Engineer: The target is an exosome protein, or possibly one domain of it: MGKININVSATDYDRSSKEITKTLVGLEDMVHEKDGFVVTDSEFAFGWHFYVVSVRTDLVEKLADQMGQDFQKLKGKGSEKKFLSWLTQKMEKTSLRVKFAIKEEMESSKYGIF

The starting minibinder has 82 residues: MNIEKLTEDELQLVIKAMKIMAEEGKGTYWVDENGNISLETKNAIAAVDPKTLDVATNPDADPDFMKVLNKVKAEYARKKNQ

Modelled complex:
């Protein structure tokens, strides 16, 4: 039921989505879960691929339980931000340019950067 | 992701801010083969399509980038009033 929607920005969709999938399948195997996440198609613009990874919140909770204090030491306030830190750390070893952010459900500010 | 259409003057201010960020060691600036301009910081990306005059930030604009951009905007406004 509950999901975390993660915005992904990457310069290489095929490689980054494959590595994210590998990482999240590994998590599912560790905690004996299935169907715990979805990776969308990407939109390509500005030289970047933009896509979404939706992750069940109970999968995040099970990671936190498995890691214990190591999860609590992750950077970020709350489980969602700590999970993004965990994903970021897993992707650091790949040399891929990828950035993660929680998908916002609120509308963008009408003022933008100007 | 936030996308914003800019004037040409505003676009040049964004590009200047992106270069300053890179000069200060706060990000990586590069131009791809299609002319798209990117700034990758620790927490975000900013990208410019100079053909469409669009800027994208994802997730949001980096706070350090916004500080630099606001200084660049203030300098531009001061010079325009001279």
């Amino acid at each position: 039921m509950g999901k975390i929607n993660i915005n992904v920005s990457a310069t290489d969709y095929d490689r980054s989505s494959k590595e994210i999938t590998k990482t999240l399948v590994g998590l599912e195997d560790m905690v004996h879960e299935k169907d715990g996440f979805v990776v969308t198609d990407s939109e390509f613009a500005f030289g970047w691929h933009f896509y979404v990874v939706s992750v069940r919140t109970d999968l995040v909770e099970k990671l936190a339980d498995q890691m214990g204090q190591d999860f609590q030491k992750l950077k970020g306030k709350g489980s969602e931000k700590k999970f993004l830190s965990w994903l970021t750390q897993k992707m650091e070893k790949t040399s891929l340019r990828v950035k993660f952010a929680i998908k916002e459900e609120m509308e963008s500010s009408k003022y933008g950067i100007f | 992701m936030n996308i914003e259409k800019l004037t040409e003057d505003e676009l040049q201010l964004v590009i200047k801010a992106m270069k300053i960020m890179a000069e200060e060691g706060k990000g990586t600036y590069w131009v791809d083969e299609n002319g798209n301009i990117s700034l990758e910081t620790k927490n975000a990306i900013a990208a410019v399509d100079p053909k469409t005059l669009d800027v994208a930030t994802n997730p949001d604009a980096d706070p350090d980038f916004m500080k630099v951009l606001n200084k660049v905007k203030a300098e531009y406004a001061r010079k325009k009033n001279q």

Where do they meet?

Analyst: The binder covers a target sheet carrying W48, F50 and K99, surrounds the target's loop residue F46, and cups the target's terminal I113 and F114 with its helices. All structures and outcomes here are computed, and none is measured experimentally. Each round changes the best binder so far, called the template.

Engineer: What do M1Y, A56F and M66Y do together?

Analyst: Loop residue M1 touches target F50, strand residue A56 touches target F46, and helical M66 touches target I113. The predicted effect is negative, with no reliable placement of the binder. Three new rings may crowd the interface, but no single one can be blamed.

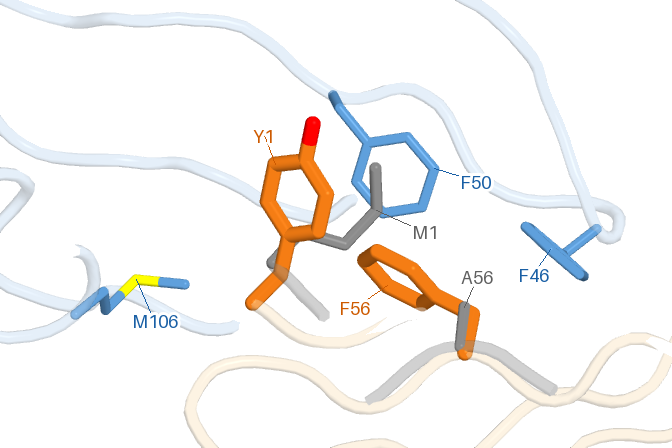
A56F and M1Y near target F46, F50 and M106, with old side chains gray, new ones orange and target residues blue. Throughout, dashed lines are the polar contacts of just the one model drawn; only those that persist from model to model count as bonds in the text.

Engineer: And D54Q?

Analyst: D54, on a binder strand, rests against target F46. The substitution is predicted to strengthen binding and enters the template. Glutamine keeps that contact, while binder P59 gains one with target M106. A neutral amide probably suits the aromatic neighbor better than a charge does.

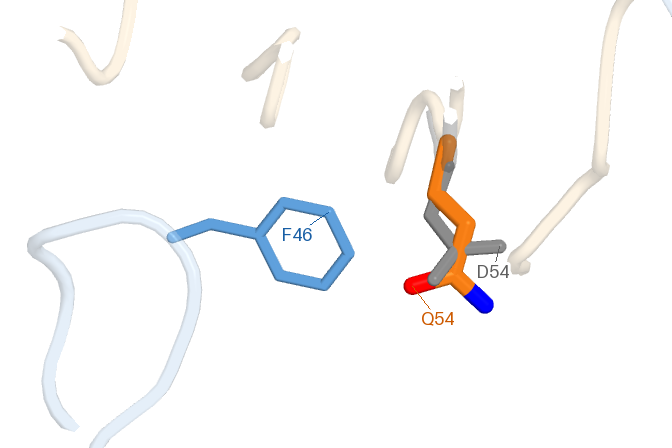
D54Q beside target F46.

Engineer: What about N36Q?

Analyst: N36 meets target F46 from another strand. The variant is a far poorer predicted binder, and its docking is uncertain. Since the amide is retained, the extra length may be the difficulty.

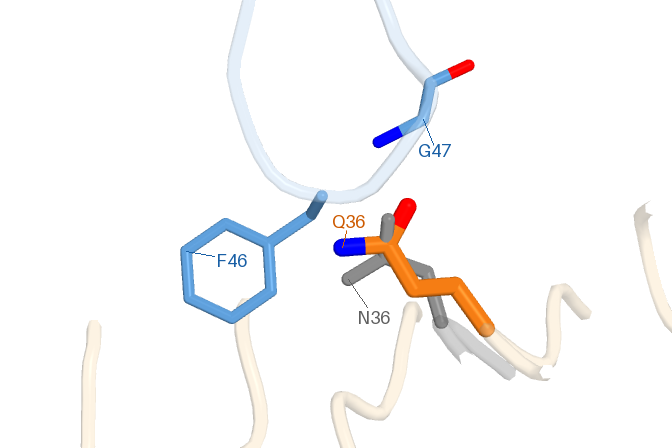
N36Q with target F46 and G47.

Engineer: And N36W, at the same position?

Analyst: Replacing that asparagine beside target F46 with tryptophan is predicted to weaken binding greatly. No dependable complex emerges. Both replacements are larger, which suggests little room against this target loop.

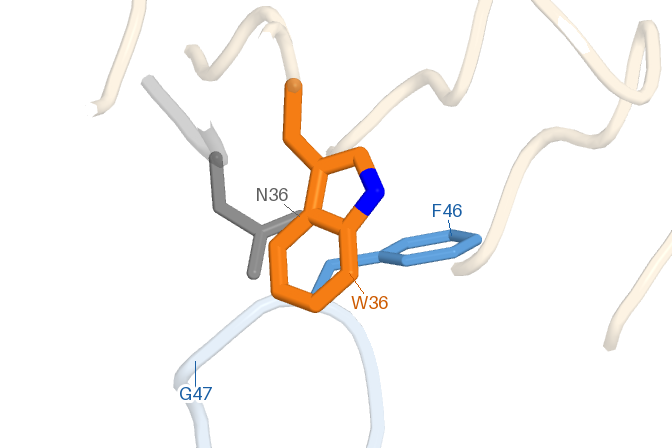
N36W with target F46 and G47.

Engineer: How does S38Q fare?

Analyst: S38, along the same strand, hydrogen-bonds to target W48. The predicted effect is strongly negative, leaving the new contacts unclear. Glutamine can also form hydrogen bonds, but probably overshoots the spot that serine's hydroxyl occupies.

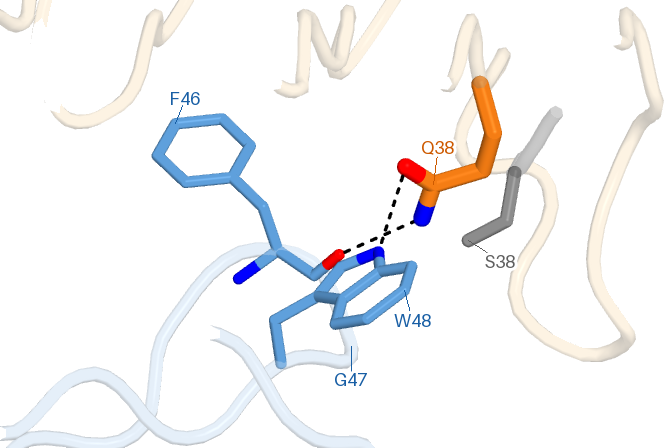
S38Q near target F46, G47 and W48.

Engineer: What happens with P59L?

Analyst: P59 lies in a binder loop against target A101 and M106. This variant is predicted to bind much more weakly and has no trustworthy orientation. Leucine is hydrophobic too, so proline's compact shape or backbone restraint may be what matters.

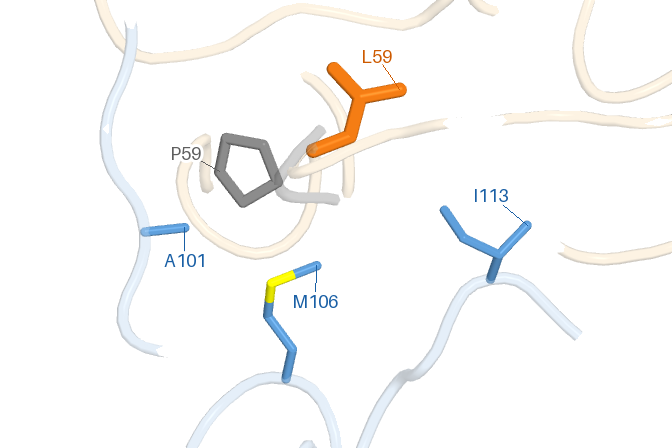
P59L with target A101, M106 and I113.

Engineer: The next round combines T57F, D60I and K73L. What follows?

Analyst: Strand residue T57 has no consistent partner, and loop residue D60 hydrogen-bonds to target S109. Helical K73 bonds to the target's I113 backbone and leans on its F114. The modelled interaction gets weaker. F57 reaches target I113 and L73 still touches target F114, but both hydrogen bonds disappear. Binder L13 and L69 also lose target F114, and binder V55 loses target I113. Together, the substitutions seem to loosen the hold on the target's tail.

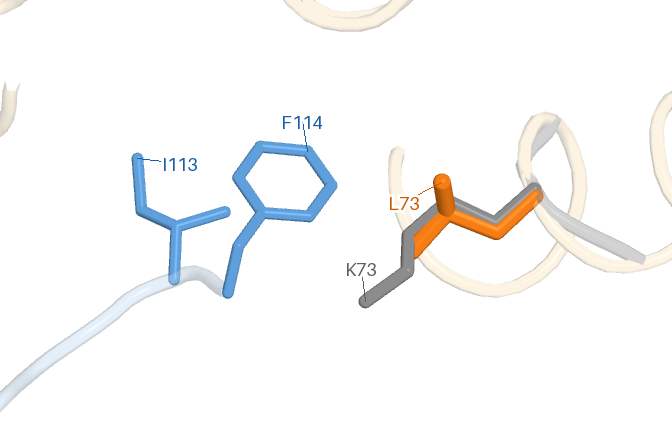
K73L beside target I113 and F114.

Engineer: And E10I?

Analyst: E10, in the binder's first helix, contacts target F114. The result is a poorer predicted binder. Isoleucine touches both target I113 and F114, but binder E4 loses its hydrogen bonds to their backbone and its contact with target G112. The added packing apparently cannot repay that loss.

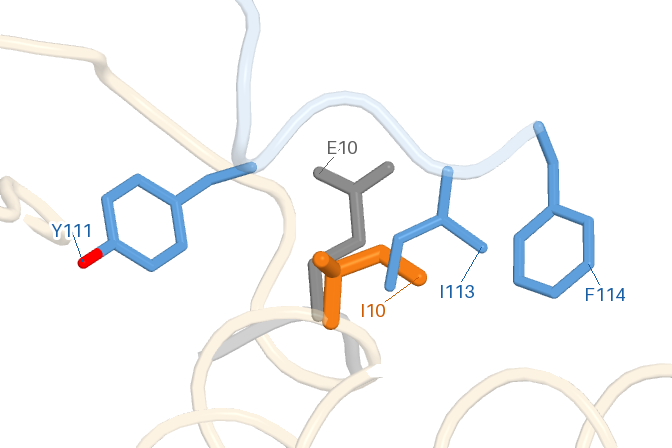
E10I near target Y111, I113 and F114, with the old binder laid onto the new pose.

Engineer: What about S38M, A56M and L69N together?

Analyst: S38 bonds to target W48, A56 touches target F46, and helical L69 sits against target I113 and F114. Predicted binding weakens sharply, and the binder cannot be placed with confidence. Losing the hydroxyl or putting an amide against the hydrophobic tail could contribute, but this round cannot separate the three.

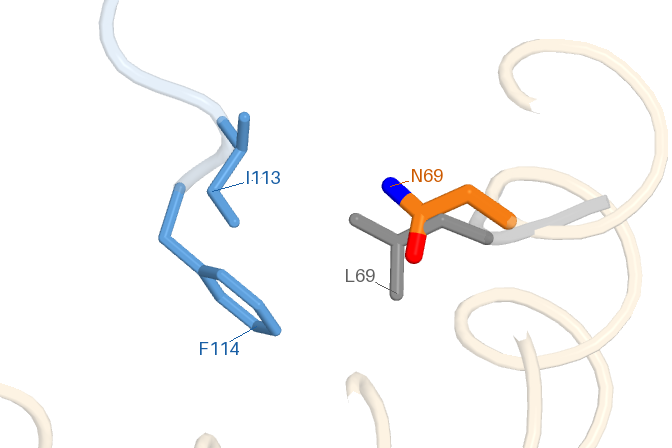
L69N near target I113 and F114, with the variant laid onto the earlier design's pose.

Engineer: And S38Y alone?

Analyst: Tyrosine replaces the serine bonded to target W48, and the modelled interaction gets much weaker, with no settled arrangement. A hydroxyl on a large ring apparently cannot stand in for serine's. Every replacement tried here is consistent with a cramped site.

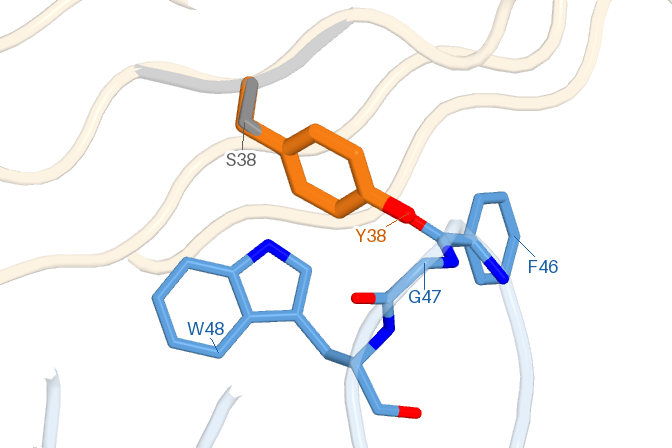
S38Y near target F46, G47 and W48, with the variant laid onto the earlier design's pose.

Engineer: What does D32T do?

Analyst: D32, on a binder strand, only grazes target G47. The predicted effect is strongly negative, and the binding geometry becomes uncertain. So slight a contact does not explain this, though the aspartate might support the binder's own fold.

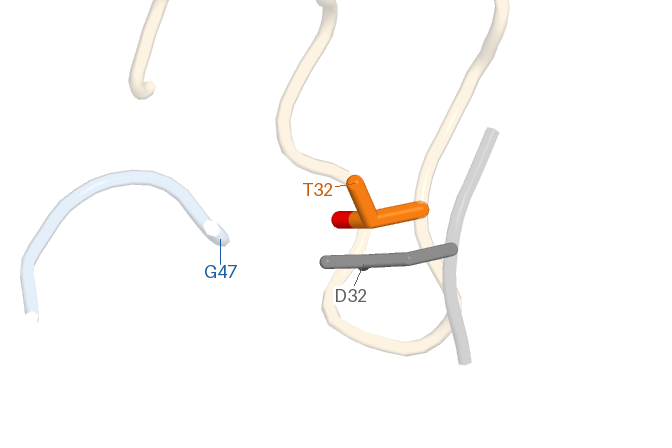
D32T beside target G47.

Engineer: How about N58F?

Analyst: Strand residue N58 hydrogen-bonds to target S9 and touches target F50. The variant is predicted to bind more tightly and becomes the template. The ring lies against target S9, W48 and F50. Binder E4 adds packing with target F114, and binder N36 with target G47, while binder D60 loses its bond to target S109. Covering more of the aromatic sheet likely outweighs the lost hydrogen bonds.

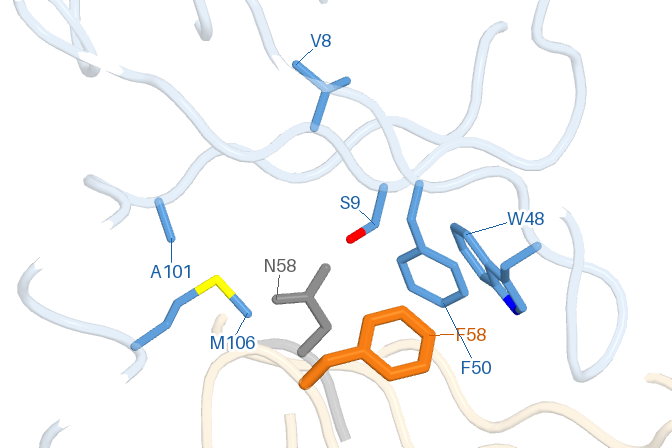
N58F among target V8, S9, W48, F50, A101 and M106.

Engineer: And A56M by itself?

Analyst: A56 offers target F46 just a methyl group. Methionine makes a far better predicted binder and is carried forward. It spans target F46 and F50, plausibly filling spare room with its flexible chain. Binder M1 gains packing and a backbone hydrogen bond with target M106, and binder F58 trades target W48 for N7. This points toward S38M or L69N as the trouble in the earlier combination, although that template lacked F58.

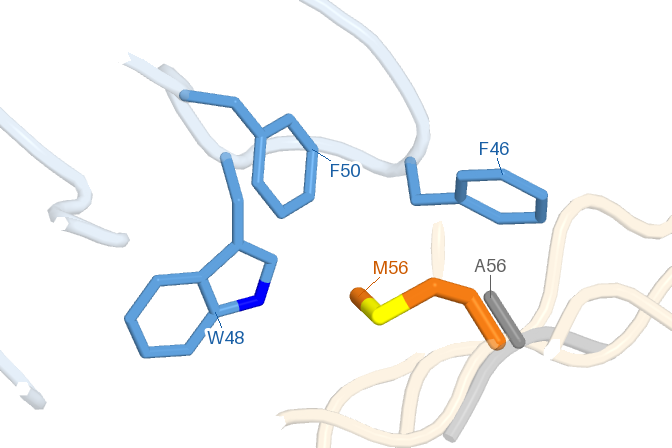
A56M with target F46, W48 and F50.

Engineer: What comes of T28E?

Analyst: T28, on a binder strand, scarcely reaches target R97. Predicted binding is essentially unchanged, so the template keeps threonine. Glutamate does form a salt bridge with that arginine, but the cost of shedding water may cancel the gain.

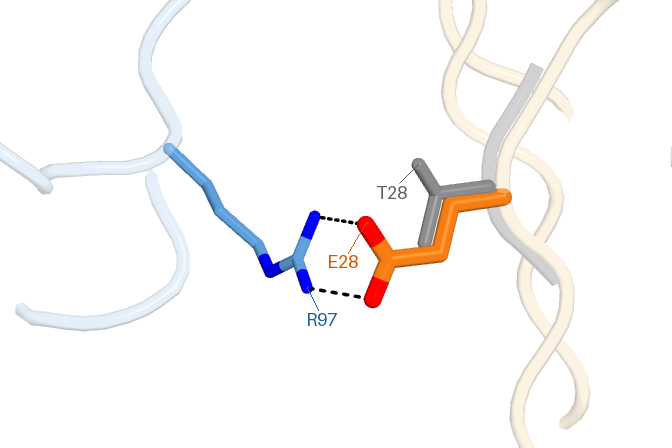
T28E beside target R97.

Engineer: And E40L, D60G and A61P together?

Analyst: Strand residue E40 lies against target R97 and K99, forming salt bridges with both. In a binder loop, D60 touches target S109 and A61 brushes target I113. The predicted effect is positive, and all three join the template. L40 meets target W48, R97 and K99, P61 settles on target I113, and G60 hardly contacts target S109. Binder K42 gains a backbone hydrogen bond to target K99. Leucine may suit the ring and the hydrocarbon stems of the basic residues, and proline may steady the loop, but the credit cannot be divided.

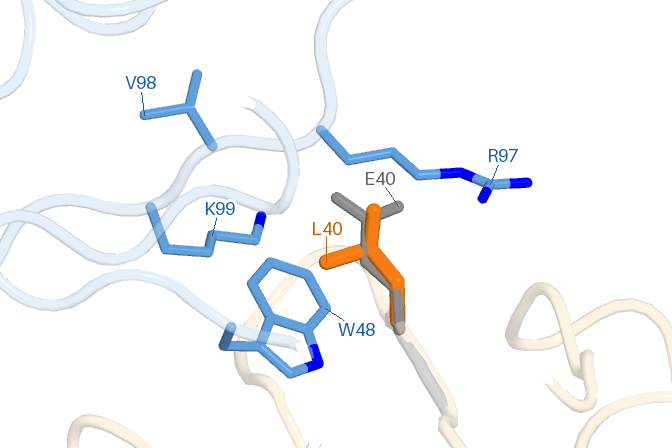
E40L with target W48, R97, V98 and K99.

Engineer: What about N2Y, D49L and V55W?

Analyst: All sit on binder strands: N2 against target K110 and Y111, D49 against target F46, and V55 against target I113. The combination is predicted to weaken binding greatly and yields no credible complex. The larger side chains may crowd the target's loops, though the individual effects are unknown.

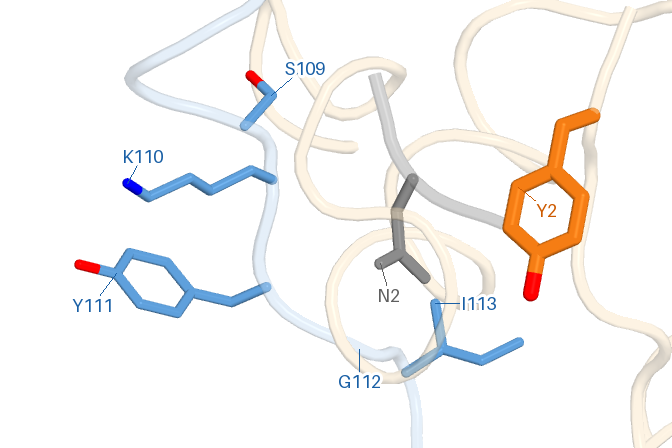
N2Y near target S109, K110, Y111, G112 and I113, with the variant laid onto the earlier design's pose.

Engineer: Which design ranks highest overall?

Analyst: The one carrying E40L, D54Q, A56M, N58F, D60G and A61P. It is a far better predicted binder than the start, with a confidently modelled interface: MNIEKLTEDELQLVIKAMKIMAEEGKGTYWVDENGNISLLTKNAIAAVDPKTLQVMTFPGPDPDFMKVLNKVKAEYARKKNQ

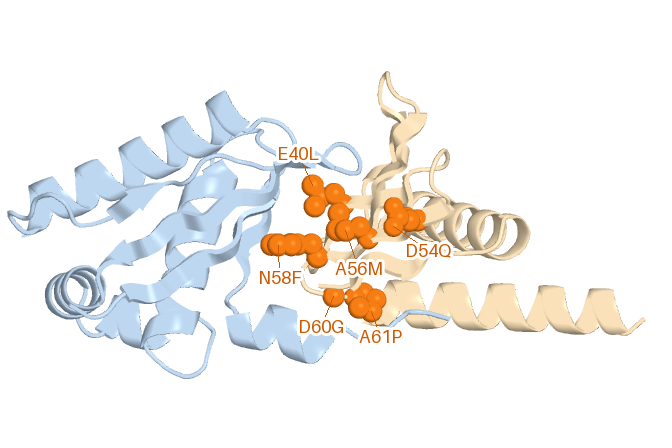
The whole final complex, with the target pale blue, the binder pale orange and side chains that differ from the start as orange spheres.

Engineer: What does this target want from a binder?

Analyst: The predictions favor hydrophobic cover over target F46, W48 and F50. The clearest support is for methionine at binder position 56 and phenylalanine at 58, with neutral glutamine at 54. Leucine at 40, glycine at 60 and proline at 61 are favored as a set. Around target I113 and F114, the preferred designs keep binder L13, V55, M66, L69 and K73 for packing, along with E10 and the hydrogen bonds from E4 to the target backbone.

They also favor leaving binder D32, N36, S38 and P59 alone. Avoid larger side chains at 36 and 38, and avoid adding hydrophobic contact at the expense of hydrogen bonds to the target's tail. An extra salt bridge to target R97 offers no clear predicted gain.